# A minibinder for a mycobacterial stress-response A/B barrel protein

The target was a stress-response A/B barrel domain-containing protein from Mycobacteriales, possibly a single domain of it. None of these binders was made or tested; all structures and binding effects are predictions.

Target sequence: MPVIHVVTFTFAPDVADEVMADLGAALDDFAPRTGAIRYYHGPDIGVRDGNAHYAVTAVFEGRNAFLDYISDPEHLRLIRDKVAPHLQSRSAVQFDVAPDGFNSPRDAAVFGSAR

Starting design: GNIELYIKPTKDSKGETLYLVAFRFNGRELAVFVSDDYDEVYNKLEEYRRDPELFRADVDFVHAF

Here is the predicted structure of the unmutated complex.
Amino acid sequence: MPVIHVVTFTFAPDVADEVMADLGAALDDFAPRTGAIRYYHGPDIGVRDGNAHYAVTAVFEGRNAFLDYISDPEHLRLIRDKVAPHLQSRSAVQFDVAPDGFNSPRDAAVFGSAR
Amino acid sequence: GNIELYIKPTKDSKGETLYLVAFRFNGRELAVFVSDDYDEVYNKLEEYRRDPELFRADVDFVHAF
């Protein structure tokens, strides 16, 4: 059963724009090796005050693929070097998604609508 | 729980050696800390052995990503 992973980051108030750009470049480099079916990340688009600053959202084929991701040595190094020094807070959730539970036919086709 | 910590050597995508503070949980090998410096990893492992609350806090932090 596919797993959706969502995490948001709020950085310290004085965080430089270069920190988020550097994180984005590191995540772009790592993305092909995450084992995710889909891997998205980016800064908040800035249309509302009080939002988190940055997010990662990913689709894994199952819980084992997600567990491999969270213990991956490159993932751990990325967190240690690019995230942890600047992080004020984070929020995360993972949830199961049945392939036929998508809101649109395009999403179902991407995540495998066959059961 | 009584979780046993150990050092595991591994490789990054460029083939360079990394060291993990690793442990087993529910039949899986998990990790909580990584460095290319063996002494740093050894010192972190000993720190976790002395301070189980720090170990748990770092596991919770790292595994939320």

The 65-residue binder began with its three strands laid against the target's helical surface. Binder T10 and L20 touched target P73, while strand 3 made backbone hydrogen bonds from A31 to target S71 and from V34 to target R80. Binder D12, R28 and E40 formed salt bridges with target R77, D68 and R80, respectively. Helix 2 and the tail, through F61 and F65, reached a largely hydrophobic patch that included target F9, I79, A84 and L87.

Each variant was compared with the parent sequence, meaning the best design up to that point. All mutations were in the binder.

## The tail and the body of the binder

Modeling suggested that, with S13R and F65I, the binder lost affinity for the target. In its loop, R13 traded a hydrogen bond to target E74 for salt bridges to E74 and D29, but put a positive charge beside target R33. At the tail, I65 still reached target F9 and I79 but lost the phenyl ring's contacts with V83, L87 and R90. Either charge repulsion or the poorer fill could have been responsible.

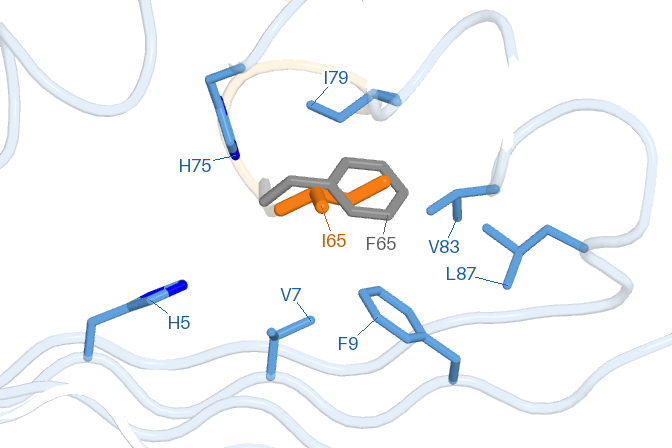
F65I is shown with target H5, V7, F9, H75, I79, V83 and L87, with the old side chain in gray, the new one in orange and target residues in blue. The close-ups each come from a single predicted structure, whose polar contacts are dashed; the discussion ignores those that don't recur across predictions.

In terms of predicted binding, Y6W with L30M made the binder superior to the parent sequence. Position 6, in strand 1, had no consistent target contact before or after. In strand 3, L30 had only grazed target S71, whereas M30 settled against target I70. A longer, flexible side chain plausibly reached this hydrophobic surface more easily, although its effect was not separated from that of W6. Both mutations were carried forward.

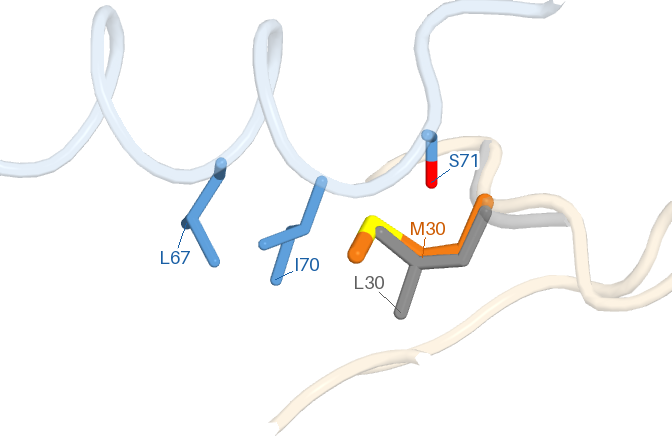
L30M is shown with target L67, I70 and S71.

V41A, in helix 1, was predicted to favor binding and joined the parent sequence. Neither valine nor alanine engaged the target, so the contacts did not explain the gain. Alanine suits helices better than valine does, which may have helped indirectly.

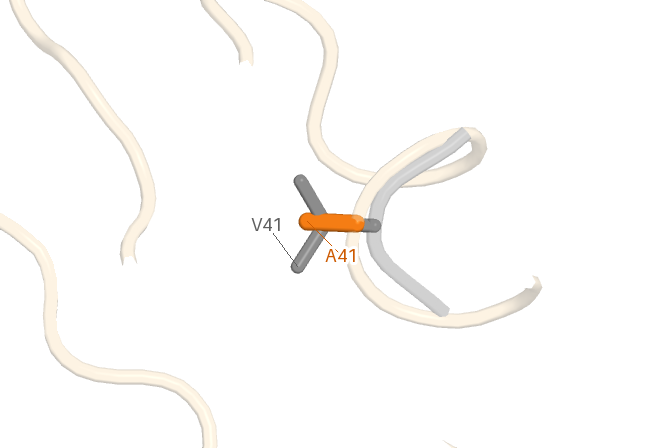
V41A is shown with no target residue close enough to be drawn.

## The strands along the target's helices

The pair V34M and E40A was flagged for a large predicted loss of affinity. In strand 3, M34 kept valine's contacts with target L76 and R77 but lost P73 and the backbone hydrogen bond to R80. In helix 1, A40 could not replace the glutamate's salt bridge to the same arginine. Releasing R80 at both places probably mattered, though the mutations were not tried singly.

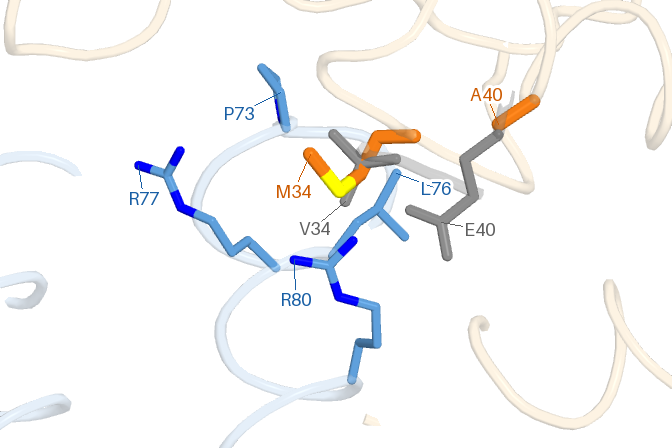
V34M and E40A are shown with target P73, L76, R77 and R80.

Upon L18R, in strand 2, the modeled binder lost much of its affinity. Leucine had rested against target P73; arginine gave up that contact and brought a like charge close to target R77. Binder D12 lost its salt bridge to R77, and binder D36 formed one instead. The site appeared to suit a nonpolar residue far better than a positive one.

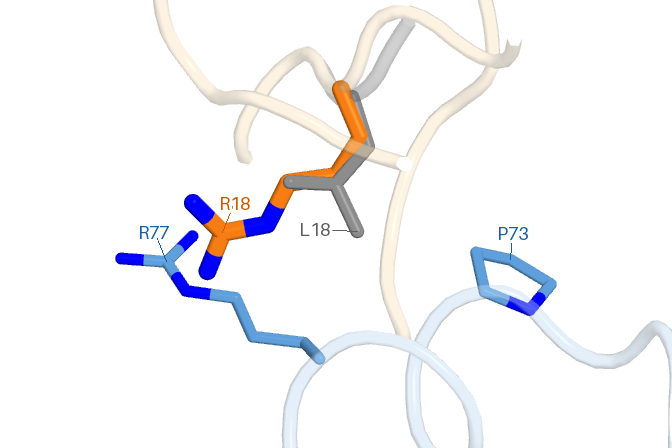
L18R is shown with target P73 and R77.

R28L with V62S was expected to make the binder inferior to the parent sequence. From strand 3, R28 had hydrogen-bonded to target N64, lain against L67 and formed a salt bridge with D68. Leucine, shorter and uncharged, only brushed L67. In helix 2, S62 exchanged valine's packing against target L76 for faint contacts with I70, L76 and I79. The vanished polar network was a likely cause, but serine may have contributed.

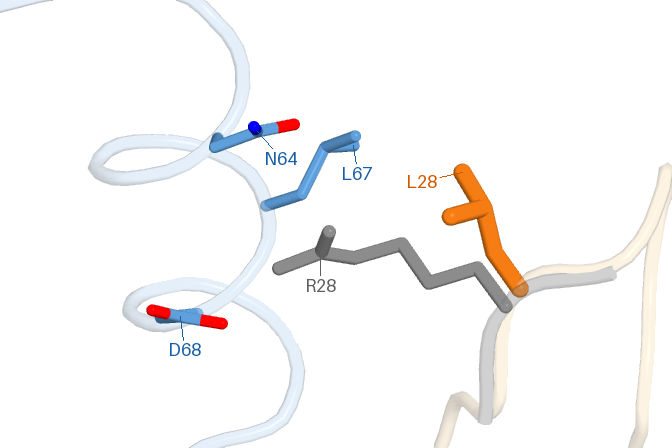
R28L is shown with target N64, L67 and D68.

## Helix 2 and strand 3

F61V, in helix 2, disfavored binding in the model. Phenylalanine had spanned target A84, L87 and R90, while valine kept only a glancing contact with R90. This single mutation suggested that a small, branched side chain could not cover the patch.

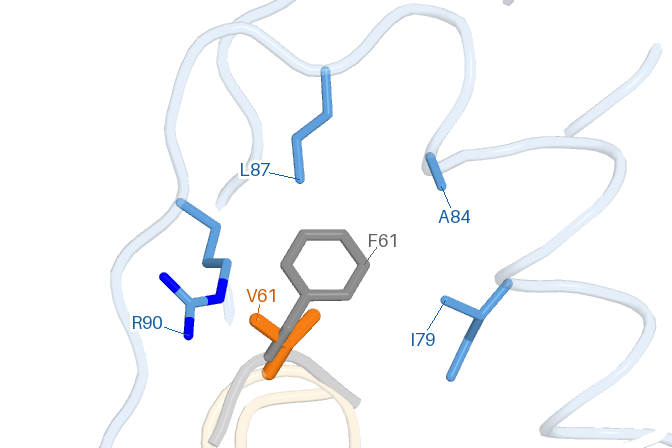
F61V is shown with target I79, A84, L87 and R90.

D12E with R28M drew a flag for a steep drop in predicted affinity. In strand 1, E12 preserved the salt bridge to target R77 but brought its charge close to target E74. M28 retained contact with target L67 without the bonds to N64 and D68. New salt bridges from binder E16 and D36 to R77 did not make up for whichever change was responsible.

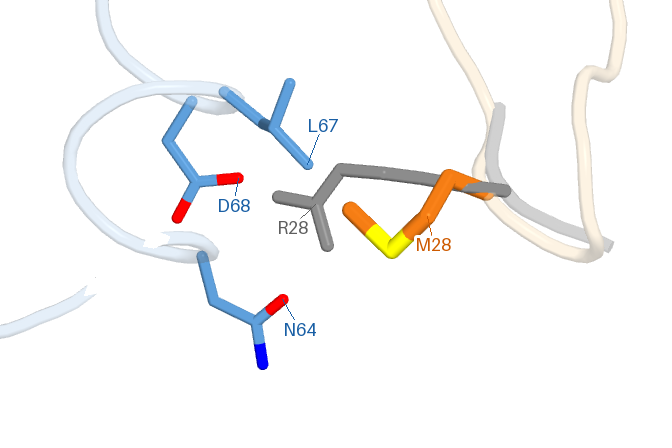
R28M is shown with target N64, L67 and D68.

Modeling indicated that, with F33D and F61L, the binder lost a great deal of affinity. Position 33, in strand 3, only skimmed target L76 and R80 with either side chain, and aspartate formed no salt bridge to the arginine. L61 loosened the ring's contacts with target A84, L87 and R90. That echoed F61V, although a charge in place of F33 might also have unsettled the binder's own fold.

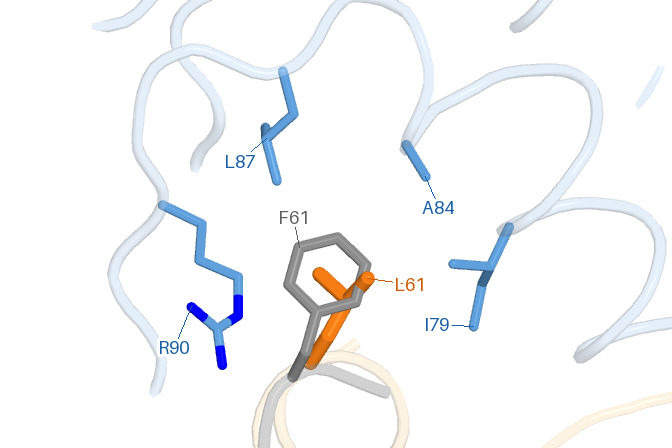
F61L is shown with target I79, A84, L87 and R90.

For predicted binding, A31L with F65I left the binder far inferior to the parent sequence. In strand 3, A31 had sat against target S71 and made a backbone hydrogen bond to it. F65 had touched target F9, I79, V83, L87 and R90, with backbone bonds to H5, Y69 and H75. The variant could not be placed reliably on the target, so its new contacts were unknown and neither mutation could be singled out.

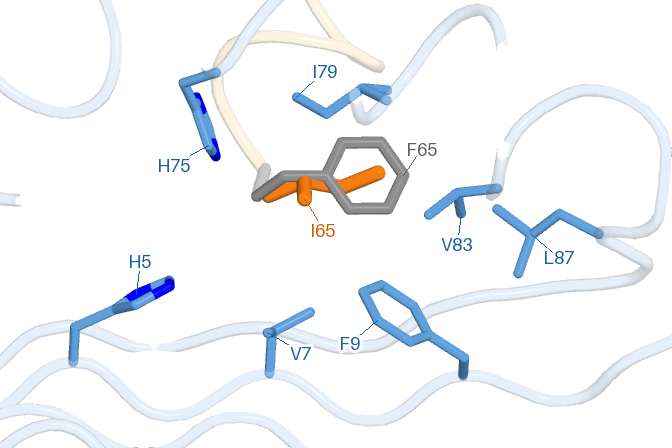
F65I is shown with target H5, V7, F9, H75, I79, V83 and L87.

L54K was predicted to have a neutral influence on binding, and the parent sequence stayed as it was. This part of helix 2 made no regular contact with the target as leucine or lysine, which probably explained why the added charge was tolerated.

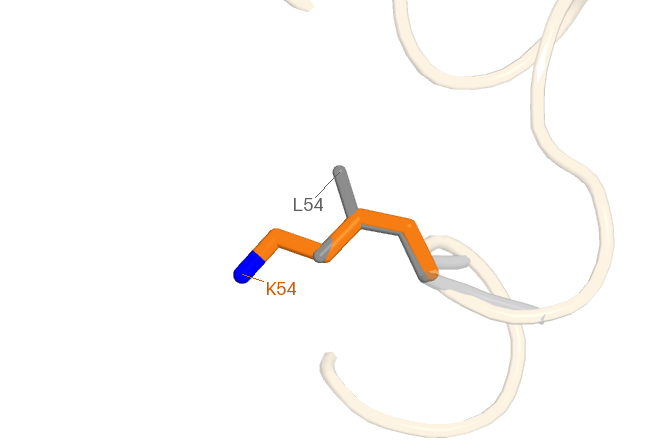
L54K is shown with no target residue close enough to be drawn.

## Around target P73 and the hydrophobic patch

L20V with A31L raised a flag for a possible affinity loss in the model. In strand 2, V20 still contacted target P73. L31 touched target S71 and P73 but lacked alanine's backbone hydrogen bond to S71, and binder R28 lost its hydrogen bond to target N64. The bulkier residue may have nudged strand 3 away, though the shorter V20 could also have played a part.

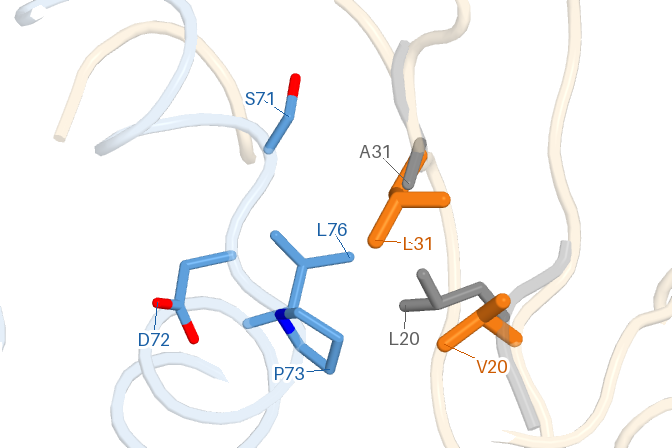
A31L and L20V are shown with target S71, D72, P73 and L76.

Upon L20A alone, the computed affinity fell sharply. Alanine scarcely reached target P73, and binder A31 lost its backbone hydrogen bond to target S71. A new contact between binder L18 and target E74 did not compensate. Leucine's bulk seemed both to cover the proline and to help seat the neighboring strand.

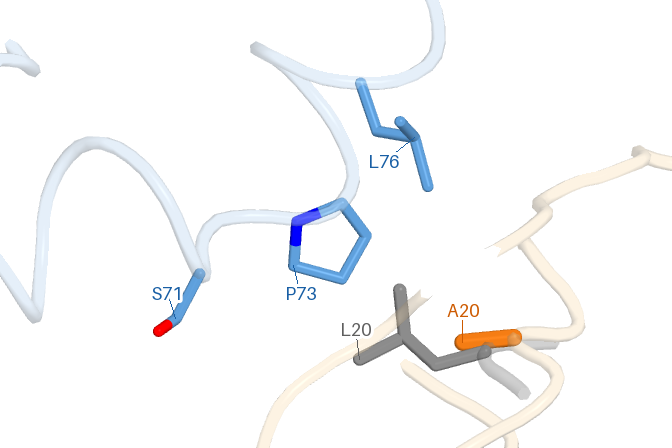
L20A is shown with target S71, P73 and L76.

In terms of predicted binding, F61W put the binder on par with the parent sequence and was not adopted. Tryptophan kept contact with target A84 and R90 and reached I79 in place of L87. It also made a backbone hydrogen bond to R90, while binder D60 lost its own. Set beside the valine and leucine variants, this suggested that the site favored a large aromatic ring, with no benefit from going beyond phenylalanine.

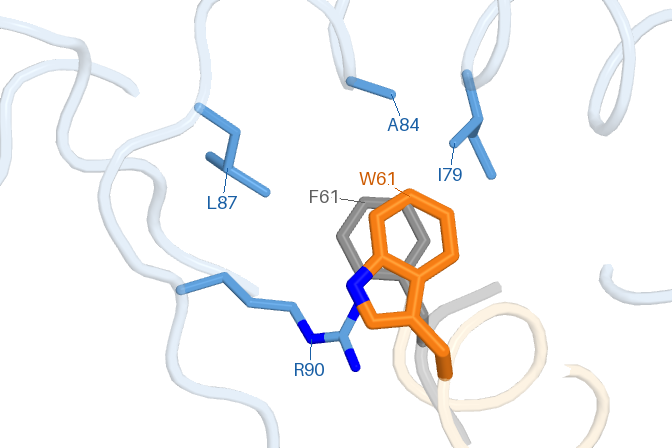
F61W is shown with target I79, A84, L87 and R90.

## The interface rim and positions beyond it

E16Q with V62A was predicted to favor binding, and both entered the parent sequence. In strand 2, E16 had lacked a stable partner, whereas Q16 hydrogen-bonded to target R77. In helix 2, A62 replaced valine's packing against target L76 with light contacts to I70, H75 and L76. The new hydrogen bond or alanine's preference for helices could have helped; the pairing left this unresolved.

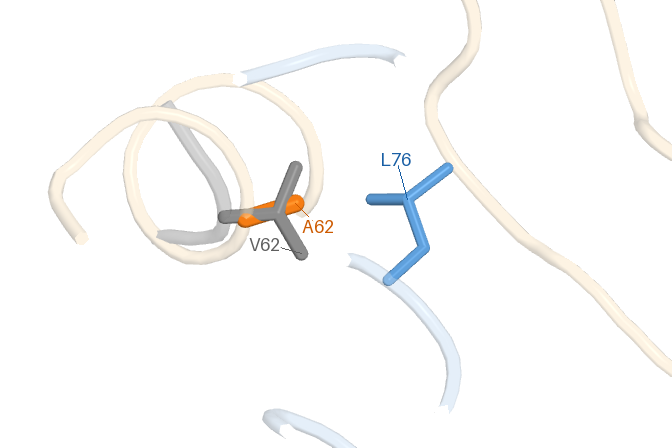
V62A is shown with target L76.

R28L with the reversion A62V was flagged for a predicted loss of affinity. V62 regained its contact with target L76, but L28 again forfeited the bonds to target N64 and D68 and hardly met L67. Binder M30 also lost contact with target I70, and binder V34 with target P73. Every variant lacking R28 had fared worse in the model, which pointed to the arginine, although each carried a second mutation.

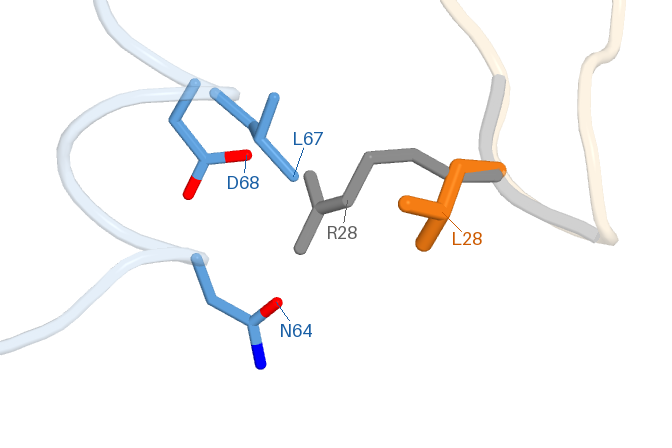
R28L is shown with target N64, L67 and D68.

Modeling suggested that, with E53K and L54K, the binder retained its affinity; neither mutation was kept. Both helix 2 positions stayed clear of the target before and after, so even a charge reversal apparently went unnoticed at the interface.

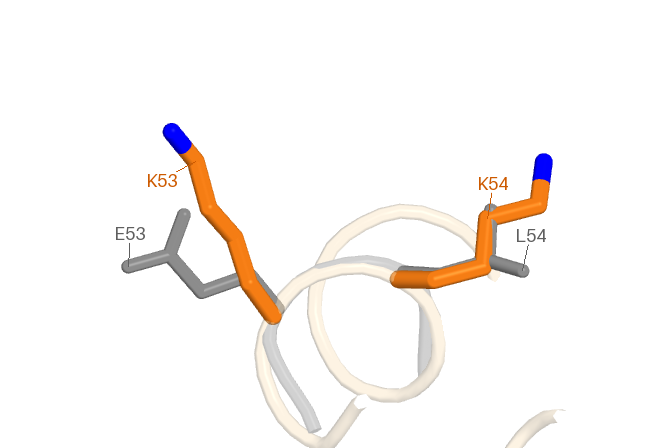
E53K and L54K are shown with no target residue close enough to be drawn.

I7V with L54K was expected to leave binding on par with the parent sequence, which again stood. Position 7, in strand 1, had no lasting target contact with either side chain, and neither did position 54. The trimmed side chain and added charge presumably left the binding surface undisturbed.

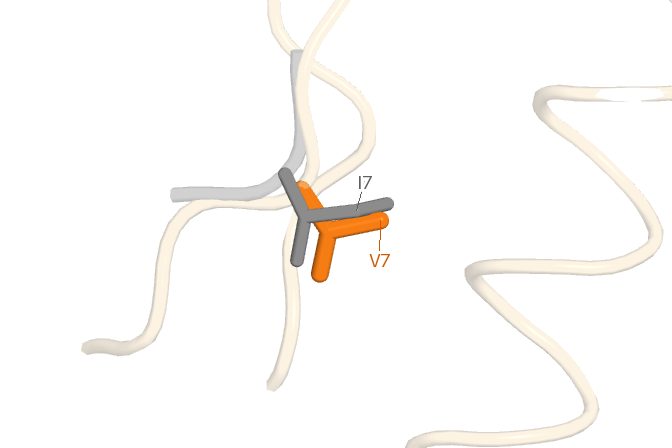
I7V is shown with no target residue close enough to be drawn.

## What the predictions favored

The best design carried Y6W, E16Q, L30M, V41A and V62A. It was predicted to bind far better than the starting design, with a confidently modeled interface.

Final design: GNIELWIKPTKDSKGQTLYLVAFRFNGREMAVFVSDDYDEAYNKLEEYRRDPELFRADVDFAHAF

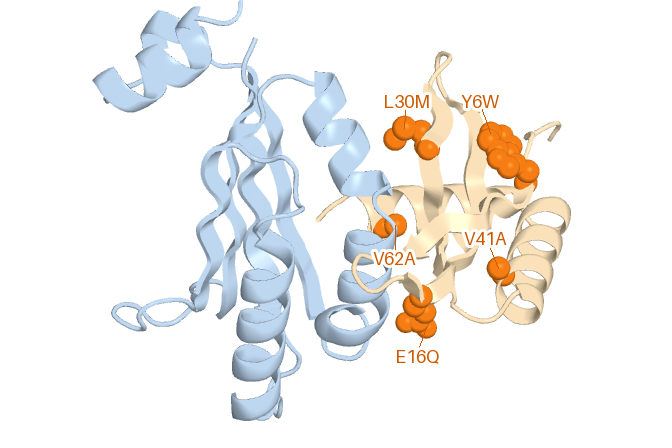
The final complex is shown with the target in pale blue, the binder in pale orange and the side chains that differ from the start as orange spheres.

The predictions favored hydrophobic cover for target P73, supplied by leucines at binder positions 18 and 20, and a large aromatic at position 61 for the patch around target A84 and L87. These positions had the clearest evidence, from single mutations. Paired mutations also supported keeping phenylalanine at 65 against target F9 and I79, methionine at 30 against target I70, and compact A31 and V34 where strand 3 made backbone bonds to target S71 and R80.

Around these, the model favored complementary polar groups, again judged from paired mutations: arginine at binder position 28 for target N64 and D68, aspartate at 12 and glutamine at 16 for target R77, and glutamate at 40 for target R80. Alanine suited position 41 and accompanied a predicted gain at 62, while positions 7, 53 and 54 tolerated the changes tried.

The predictions argued against placing positive charge near target R77, shrinking the binder's side chains at 20, 61 or 65, adding bulk at 31, and giving up the polar bonds to target N64, D68 and R80.